Side-chain replacements in a minibinder against a FAS1-like dehydratase domain

The binder covers an exposed strand of a FAS1-like dehydratase domain-containing protein, along with the helices and loops beside it. This surface mixes backbone hydrogen-bonding groups, nonpolar patches and charged side chains. Every structure and binding outcome here comes from computation, and nothing has been measured.

Target sequence: MIQNAIGQKSAPHSIDIEKGAIIKFAQAIEDDNPVYNDEQAARESRYGGLIAPPTFLRSVGVDRPEYPFDMPFTRLLDGGSDWEYFHPIRAGDRITAVAEIADINERTGRMGLMIITSIVVTYRNQFDQVAATQTSTSIRY

Starting binder, 88 residues: ERLKYREPPLARRPLETVDGVTVYAVDRIDDVLSVRVRVAPGKSIRAATEAIRDRYADDRDMASSALPLSAAPGRGPLLNILFHRPLD

Predicted structure:
């Protein structure tokens, strides 16, 4: 029964947020805001130090929860993602990401049987605050 | 401080092309505008951001951020461009 997958969590994946990674990301997206690029300017800002652009977290890897069954479908469609950010990501933070299967369903349509999985990733900082969540939909067929 | 946005599904037909930027989706949640685009090869992300700001942003003073998604040979990068309240 595929519903046994609901609640399945990935192993925690932790990464230290390095100032060089923030600067490189900001340069790659061509964002010259000093709080992403200049440690001194960022230190004098209300943030007190370098912060990442809000889109940075997508670049941080996250382990996928394992299905507790053998997934028969190899084709994958991206059903979209919803992001919510609660706290800035700071240079020097330790971010731990945990992915959880929040929902899973079979659906049949014109293309045949599909398995639709909703996955929530929670990004926590070293103070155990939720800095962000990502809810994504994965469609296998 | 709170920022909420949607990344739309990848495989959609384009809505329009604006100054070398092909638009696939436009989402507005609270005060955040999220636009899924493909940028023509050779066009900078900054120039693409300004073209989209001119076309879709209600407040030209909004901060912007880009979220790179993928690149394919000969097609230019696929990304989401967010417009949101300035972070200061």

The binder's first strand pairs with the target's strand from Ser81 to Tyr85. Other binder strands cover the target's Pro54 and Thr55, and a binder helix meets the target's Ile29 and Glu30. All replacements are in the binder, and each mutant is built on and compared with the current lead, initially the starting design.

V39A shortens a valine in the binder's fourth strand that has no steady contact with the target. The predicted effect is positive, and this mutant becomes the current lead. Alanine also stays off the target, while binder Ala66 loses touch with target Ile29, so the contacts do not explain the gain.

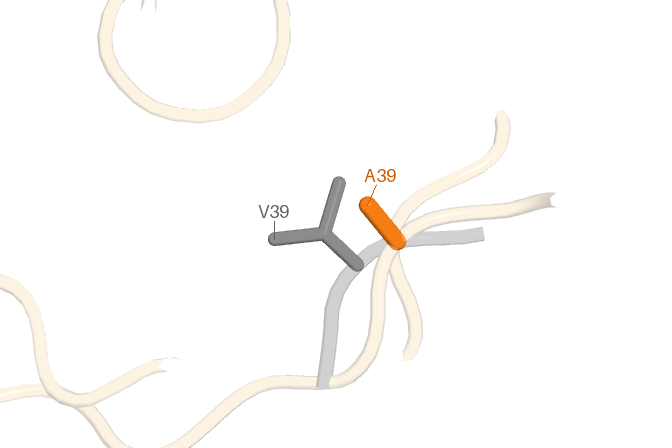
V39A, with no target residue near enough to draw; close-ups show the old side chain in gray, the new in orange and target residues in blue. Only one of the repeated predictions is pictured each time, with dashes for its possible hydrogen bonds; the text counts only contacts that most of the models share.

A66L enlarges a fifth-strand residue whose backbone hydrogen-bonds to target Thr55. The calculation disfavors it. Leucine keeps that bond and reaches target Ile29, and binder Pro68 meets target Phe25, but binder Tyr5 and Ser65 lose contacts with target Pro54, and binder Glu7 no longer rests against target Trp83. The added bulk may shift the binder, buying contact in one place at a cost in others.

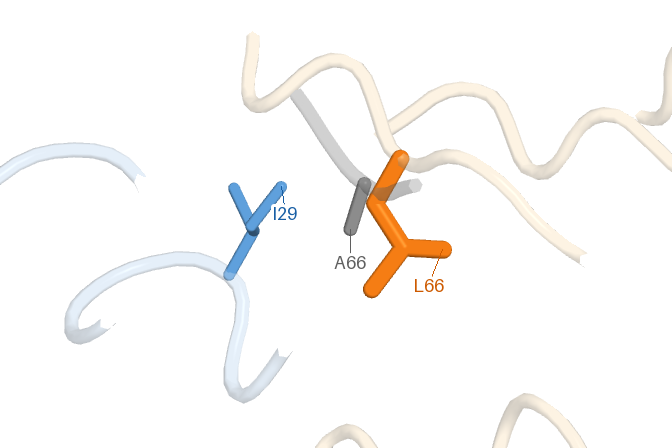
A66L beside target Ile29.

L82M changes a sixth-strand leucine that rests on target Thr55. The result is a predicted loss. Methionine leans on target Pro54 instead, and binder Tyr5 and Ser65 again lose contacts with that proline. Leucine's branched end probably fits against the threonine better than a flexible, unbranched chain does.

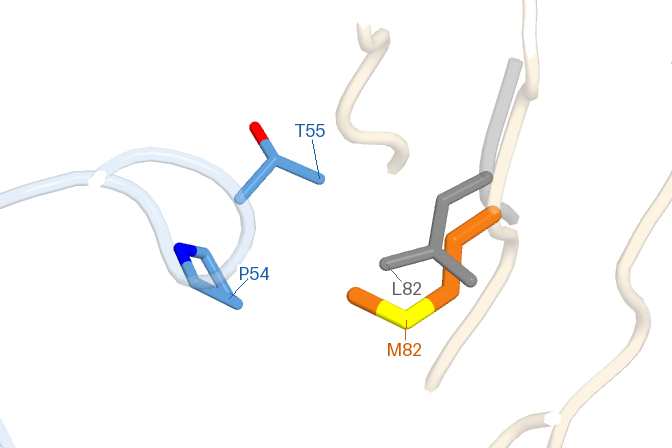
L82M with target Pro54 and Thr55.

K4Y+E7Q+S65Y alters binder Lys4, which lies against target Glu84; binder Ser65, which touches target Pro54; and binder Glu7, which forms a salt bridge with target Arg58 and hydrogen-bonds to target Ser81 and Trp83. The combination is predicted to be severely damaging. No reliable binding arrangement emerges, so there are no new contacts to read. Lost charge pairing or crowding by tyrosine could each contribute.

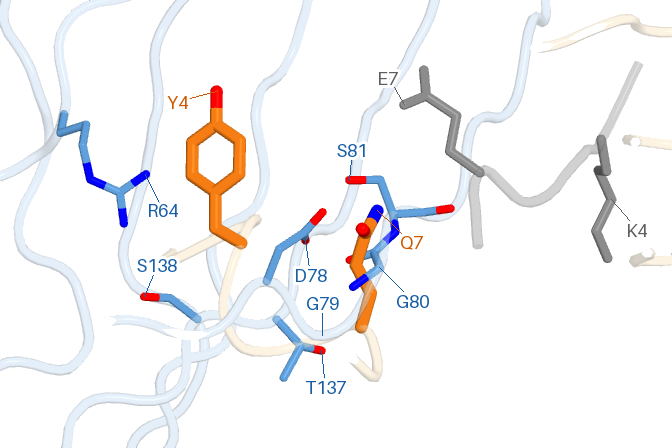
E7Q and K4Y laid onto the earlier design's pose, with target residues including Asp78 to Ser81.

K4V+R6H replaces the binder lysine beside target Glu84 and binder Arg6, which forms a salt bridge with target Asp82 and a hydrogen bond to the backbone of target Gly79. This pair is expected to reduce affinity. Valine still touches the glutamate, and histidine hydrogen-bonds to target Asp82 and the Ser81 backbone, but the salt bridge is gone. Removing positive charge opposite an acidic strand is a plausible cause, though neither replacement is tested alone.

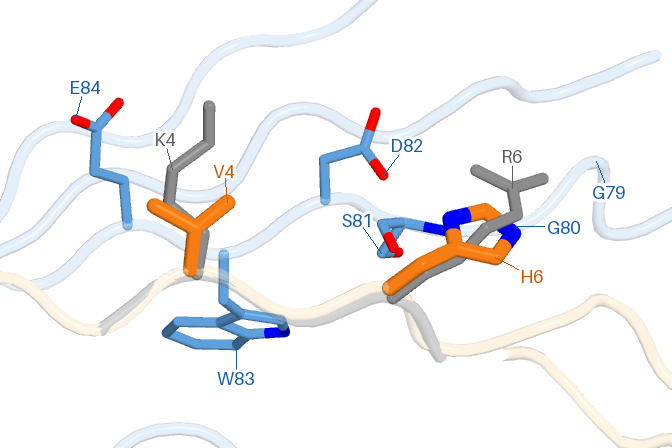
R6H and K4V along the target strand from Gly79 to Glu84.

R6Y+P9E changes the same binder arginine and the loop proline that sits over target Gly79 and Gly80. A large predicted loss follows, and the binder has no dependable placement. Tyrosine cannot form the salt bridge, and glutamate adds negative charge near an acidic strand while loosening the loop; either could be responsible.

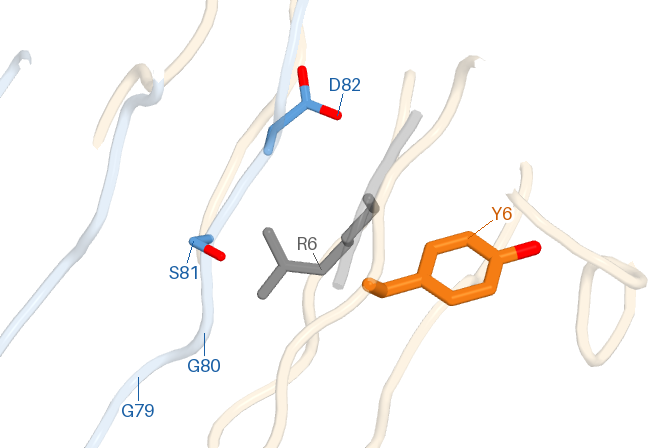
R6Y near target Gly79, Gly80, Ser81 and Asp82.

R2I+R6L puts aliphatic side chains in place of binder Arg6, the partner of target Asp82, and binder Arg2, which forms a salt bridge with target Glu84 and lies against target Phe86. The predicted effect is strongly negative, and the docking becomes uncertain. Nonpolar groups probably cannot make up for the charge pairing lost along this strand.

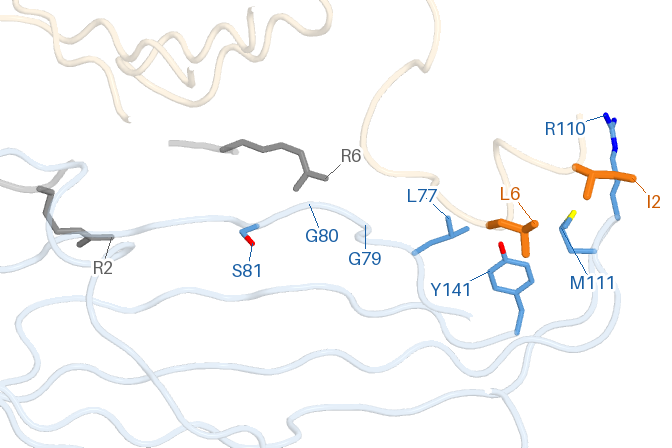
R6L and R2I laid onto the earlier design's pose, with target residues including Gly79, Gly80 and Ser81.

K4R+A57V exchanges the binder lysine against target Glu84 and a loop alanine with no lasting target contact. The calculation favors this mutant, which becomes the current lead. Arginine keeps the glutamate contact and valine stays clear of the target; binder Arg6 gains contact with target Gly80, while binder Glu7 eases off target Trp83. Arginine may suit the acidic surroundings, but no new salt bridge appears, and the credit cannot be divided.

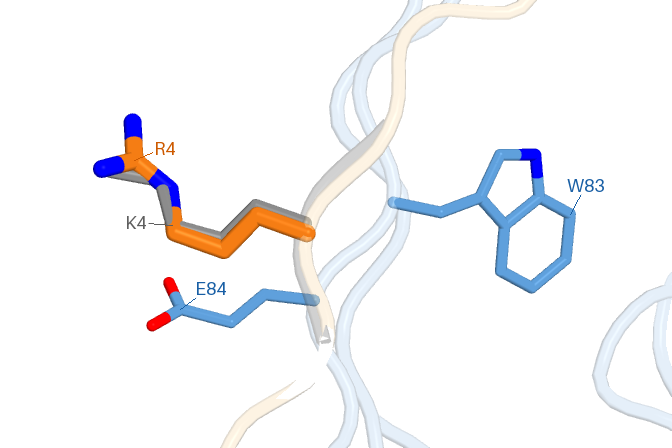
K4R next to target Trp83 and Glu84.

Y5I+L87W changes binder Tyr5, which lies against target Trp83 and Tyr85 and hydrogen-bonds to the backbones of target Pro54 and Trp83. It also changes binder Leu87, which touches target Tyr36 and Tyr47. Affinity is expected to fall sharply, and the complex cannot be modelled with confidence. Isoleucine lacks the ring and hydroxyl, and tryptophan may be too bulky, but their effects are not separable.

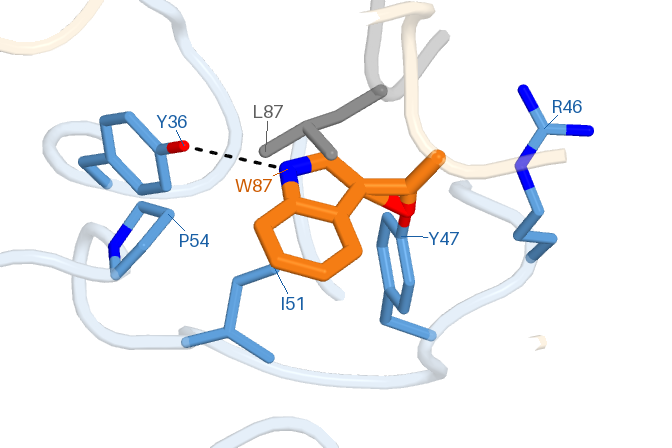
L87W among target Tyr36, Arg46, Tyr47, Ile51 and Pro54.

P77R replaces a proline in the binder's sixth strand that makes no persistent target contact. It is predicted to be advantageous and is carried into the current lead. Arginine finds no steady partner either, and binder Arg6 loses its contact with target Gly80. The interface offers no explanation, although removing a proline might help the strand form.

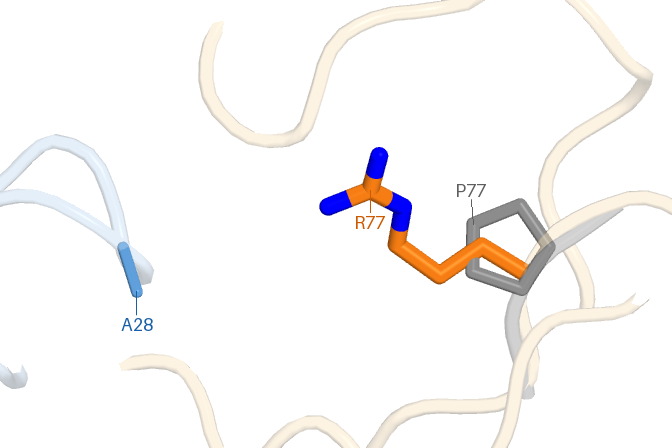
P77R with target Ala28.

L15I+R36Q+M62L alters two binder strand positions and a loop position, none in steady contact with the target. Together they give a predicted gain, and all enter the current lead. The new residues also stay off the target. Binder Tyr5 and His84 now rest on target Pro54, though binder Leu87 leaves target Tyr36 and binder Arg85 approaches the like-charged target Arg46. Better seating over the proline may be an indirect benefit of the set.

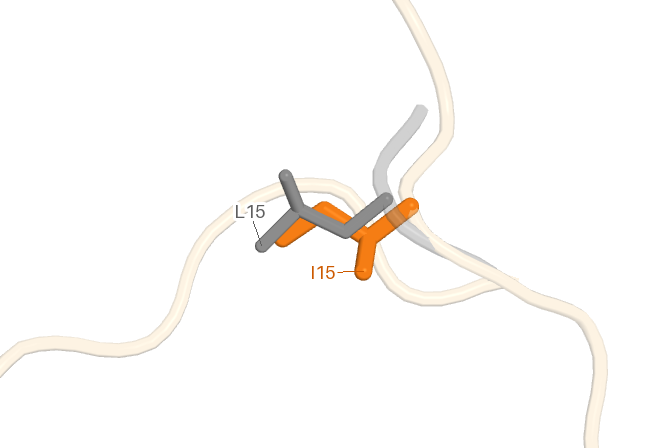
L15I, with no target residue close enough to be shown.

R4Y+E7D replaces the binder arginine against target Glu84 and shortens the binder glutamate that engages target Arg58, Ser81 and Trp83. The calculation heavily disfavors the pair. Tyrosine touches target Asp82 and Glu84, hydrogen-bonding to the former. Aspartate keeps the salt bridge and the backbone bond to target Ser81 but loses the hydrogen bond to target Trp83. Reach may therefore matter as well as charge at position 7, though the tyrosine could share the blame.

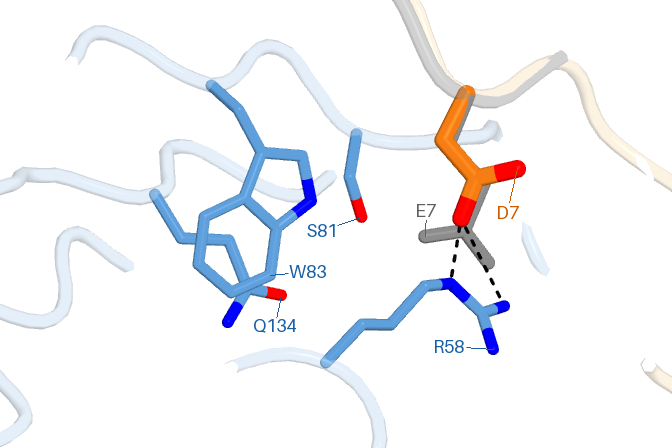
E7D with target Arg58, Ser81, Trp83 and Gln134.

R46E+L67Y reverses the charge of binder Arg46, a helix residue that lies against and hydrogen-bonds to target Glu30, and enlarges binder Leu67, which touches target Thr55 and Arg58. The predicted loss is large. The new glutamate keeps a backbone bond but sets its negative charge beside target Glu30. Tyrosine adds contact with target Phe25, while binder Tyr5 and Leu87 stop resting on target Pro54. Repulsion is a likely contributor, perhaps alongside displacement by the ring.

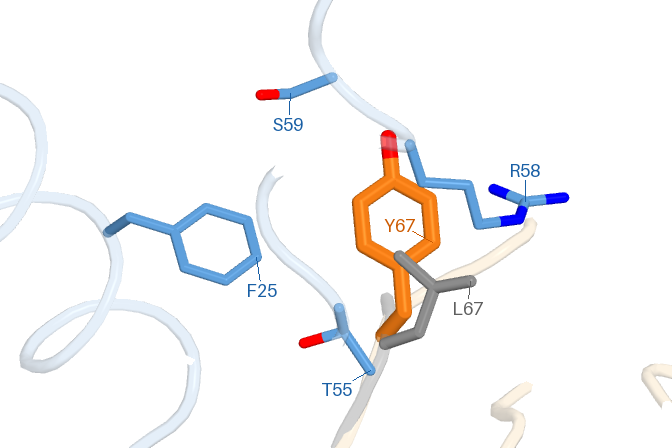
L67Y with target Phe25, Thr55, Arg58 and Ser59.

E7P acts alone on the binder glutamate that pairs with target Arg58 and hydrogen-bonds to target Ser81 and Trp83. It is expected to reduce affinity greatly. Proline touches the same residues but makes none of the polar bonds, and neighboring binder Arg6 loses its salt bridge and its bond to target Gly79. With neither a backbone NH nor a charge, proline probably unzips this end of the strand pairing.

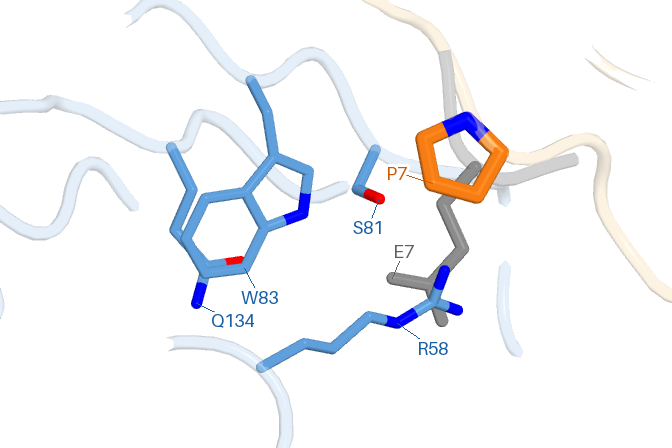
E7P with target Arg58, Ser81, Trp83 and Gln134.

I29K+L82V changes binder Ile29, which only grazes target Asp82, and binder Leu82, which rests on target Thr55. The predicted effect is negative. Lysine stays as peripheral as isoleucine, valine scarcely reaches the threonine, and binder Tyr5 no longer rests on target Pro54. As with methionine, a poorer fit against the threonine may be the cause, although the lysine cannot be ruled out.

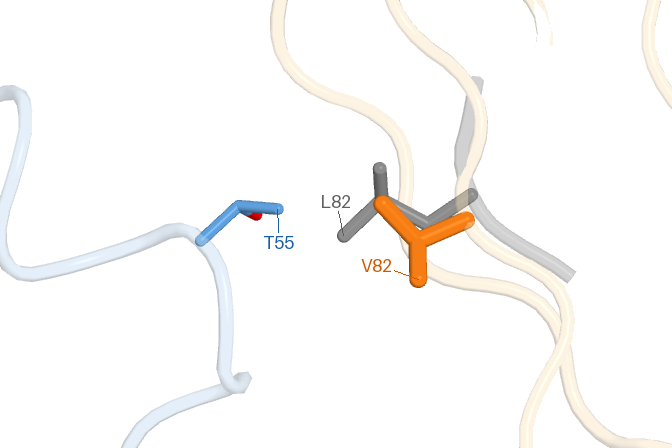
L82V beside target Thr55.

R2K+E7Q+D88E changes the binder's salt-bridge partners for target Glu84 and Arg58, plus its terminal aspartate, which touches target Asn33. This mutant is disfavored by the calculation. Lysine preserves the contacts with target Glu84 and Phe86, while the new glutamate only brushes the target. Glutamine keeps the backbone pairing but offers target Arg58 just a hydrogen bond and loses the bond to target Trp83. Binder Tyr5 and His84 also leave target Pro54. Neutralizing position 7 is a plausible cause, though not an isolated one.

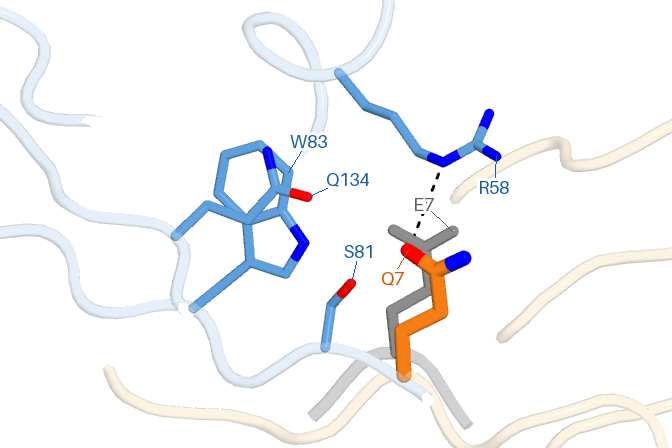
E7Q with target Arg58, Ser81, Trp83 and Gln134.

E1Q+L10H replaces binder Glu1, which forms a salt bridge with target Arg46, and binder Leu10, which skims target Asp78. The pair is predicted to be damaging. Glutamine has only a faint contact with target Arg46 and Tyr85, and histidine has no steady partner. The missing salt bridge is the most evident candidate, although both replacements may contribute.

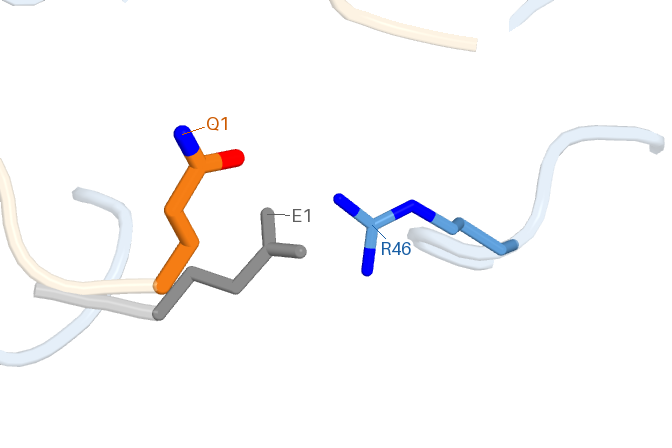
E1Q near target Arg46.

The best design carries K4R+L15I+R36Q+V39A+A57V+M62L+P77R. It has a confidently modelled interface and a large predicted gain over the start, although among these positions only Arg4 steadily touches the target.

Final binder: ERLRYREPPLARRPIETVDGVTVYAVDRIDDVLSVQVRAAPGKSIRAATEAIRDRYVDDRDLASSALPLSAAPGRGRLLNILFHRPLD

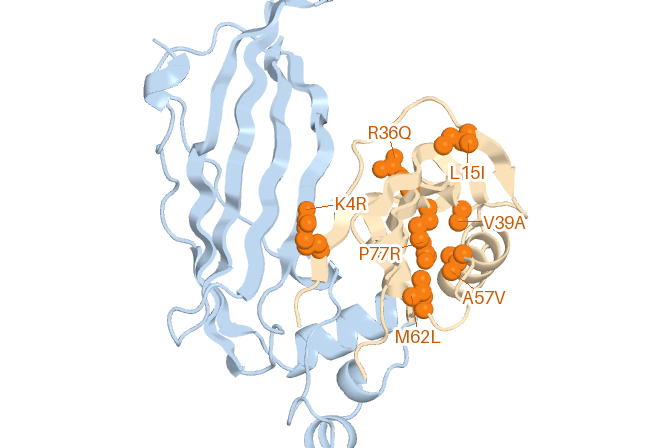
The final complex, with the target in pale blue, the binder in pale orange and side chains that differ from the start as orange spheres.

The predictions favor a binder that pairs its first strand with target Ser81, Trp83 and Tyr85 and matches the surrounding charges. That means basic side chains at binder positions 2, 4 and 6, facing target Glu84 and Asp82, and binder Arg46 beside target Glu30. It also means glutamate at binder position 1 for target Arg46, and at position 7 for target Arg58 and Trp83. Binder Tyr5 supplies a ring and hydroxyl between target Pro54, Trp83 and Tyr85, while the patch around target Ile29 and Thr55 appears to suit a small residue at binder position 66 and leucine at 82.

The calculations argue against proline at binder position 7, leucine at 66 and methionine at 82. Removing or reversing paired charges and adding aromatic bulk at the interface also look unfavorable, though that evidence comes from combined replacements. Predicted gains come mostly from preserving the contact residues and varying the scaffold behind them.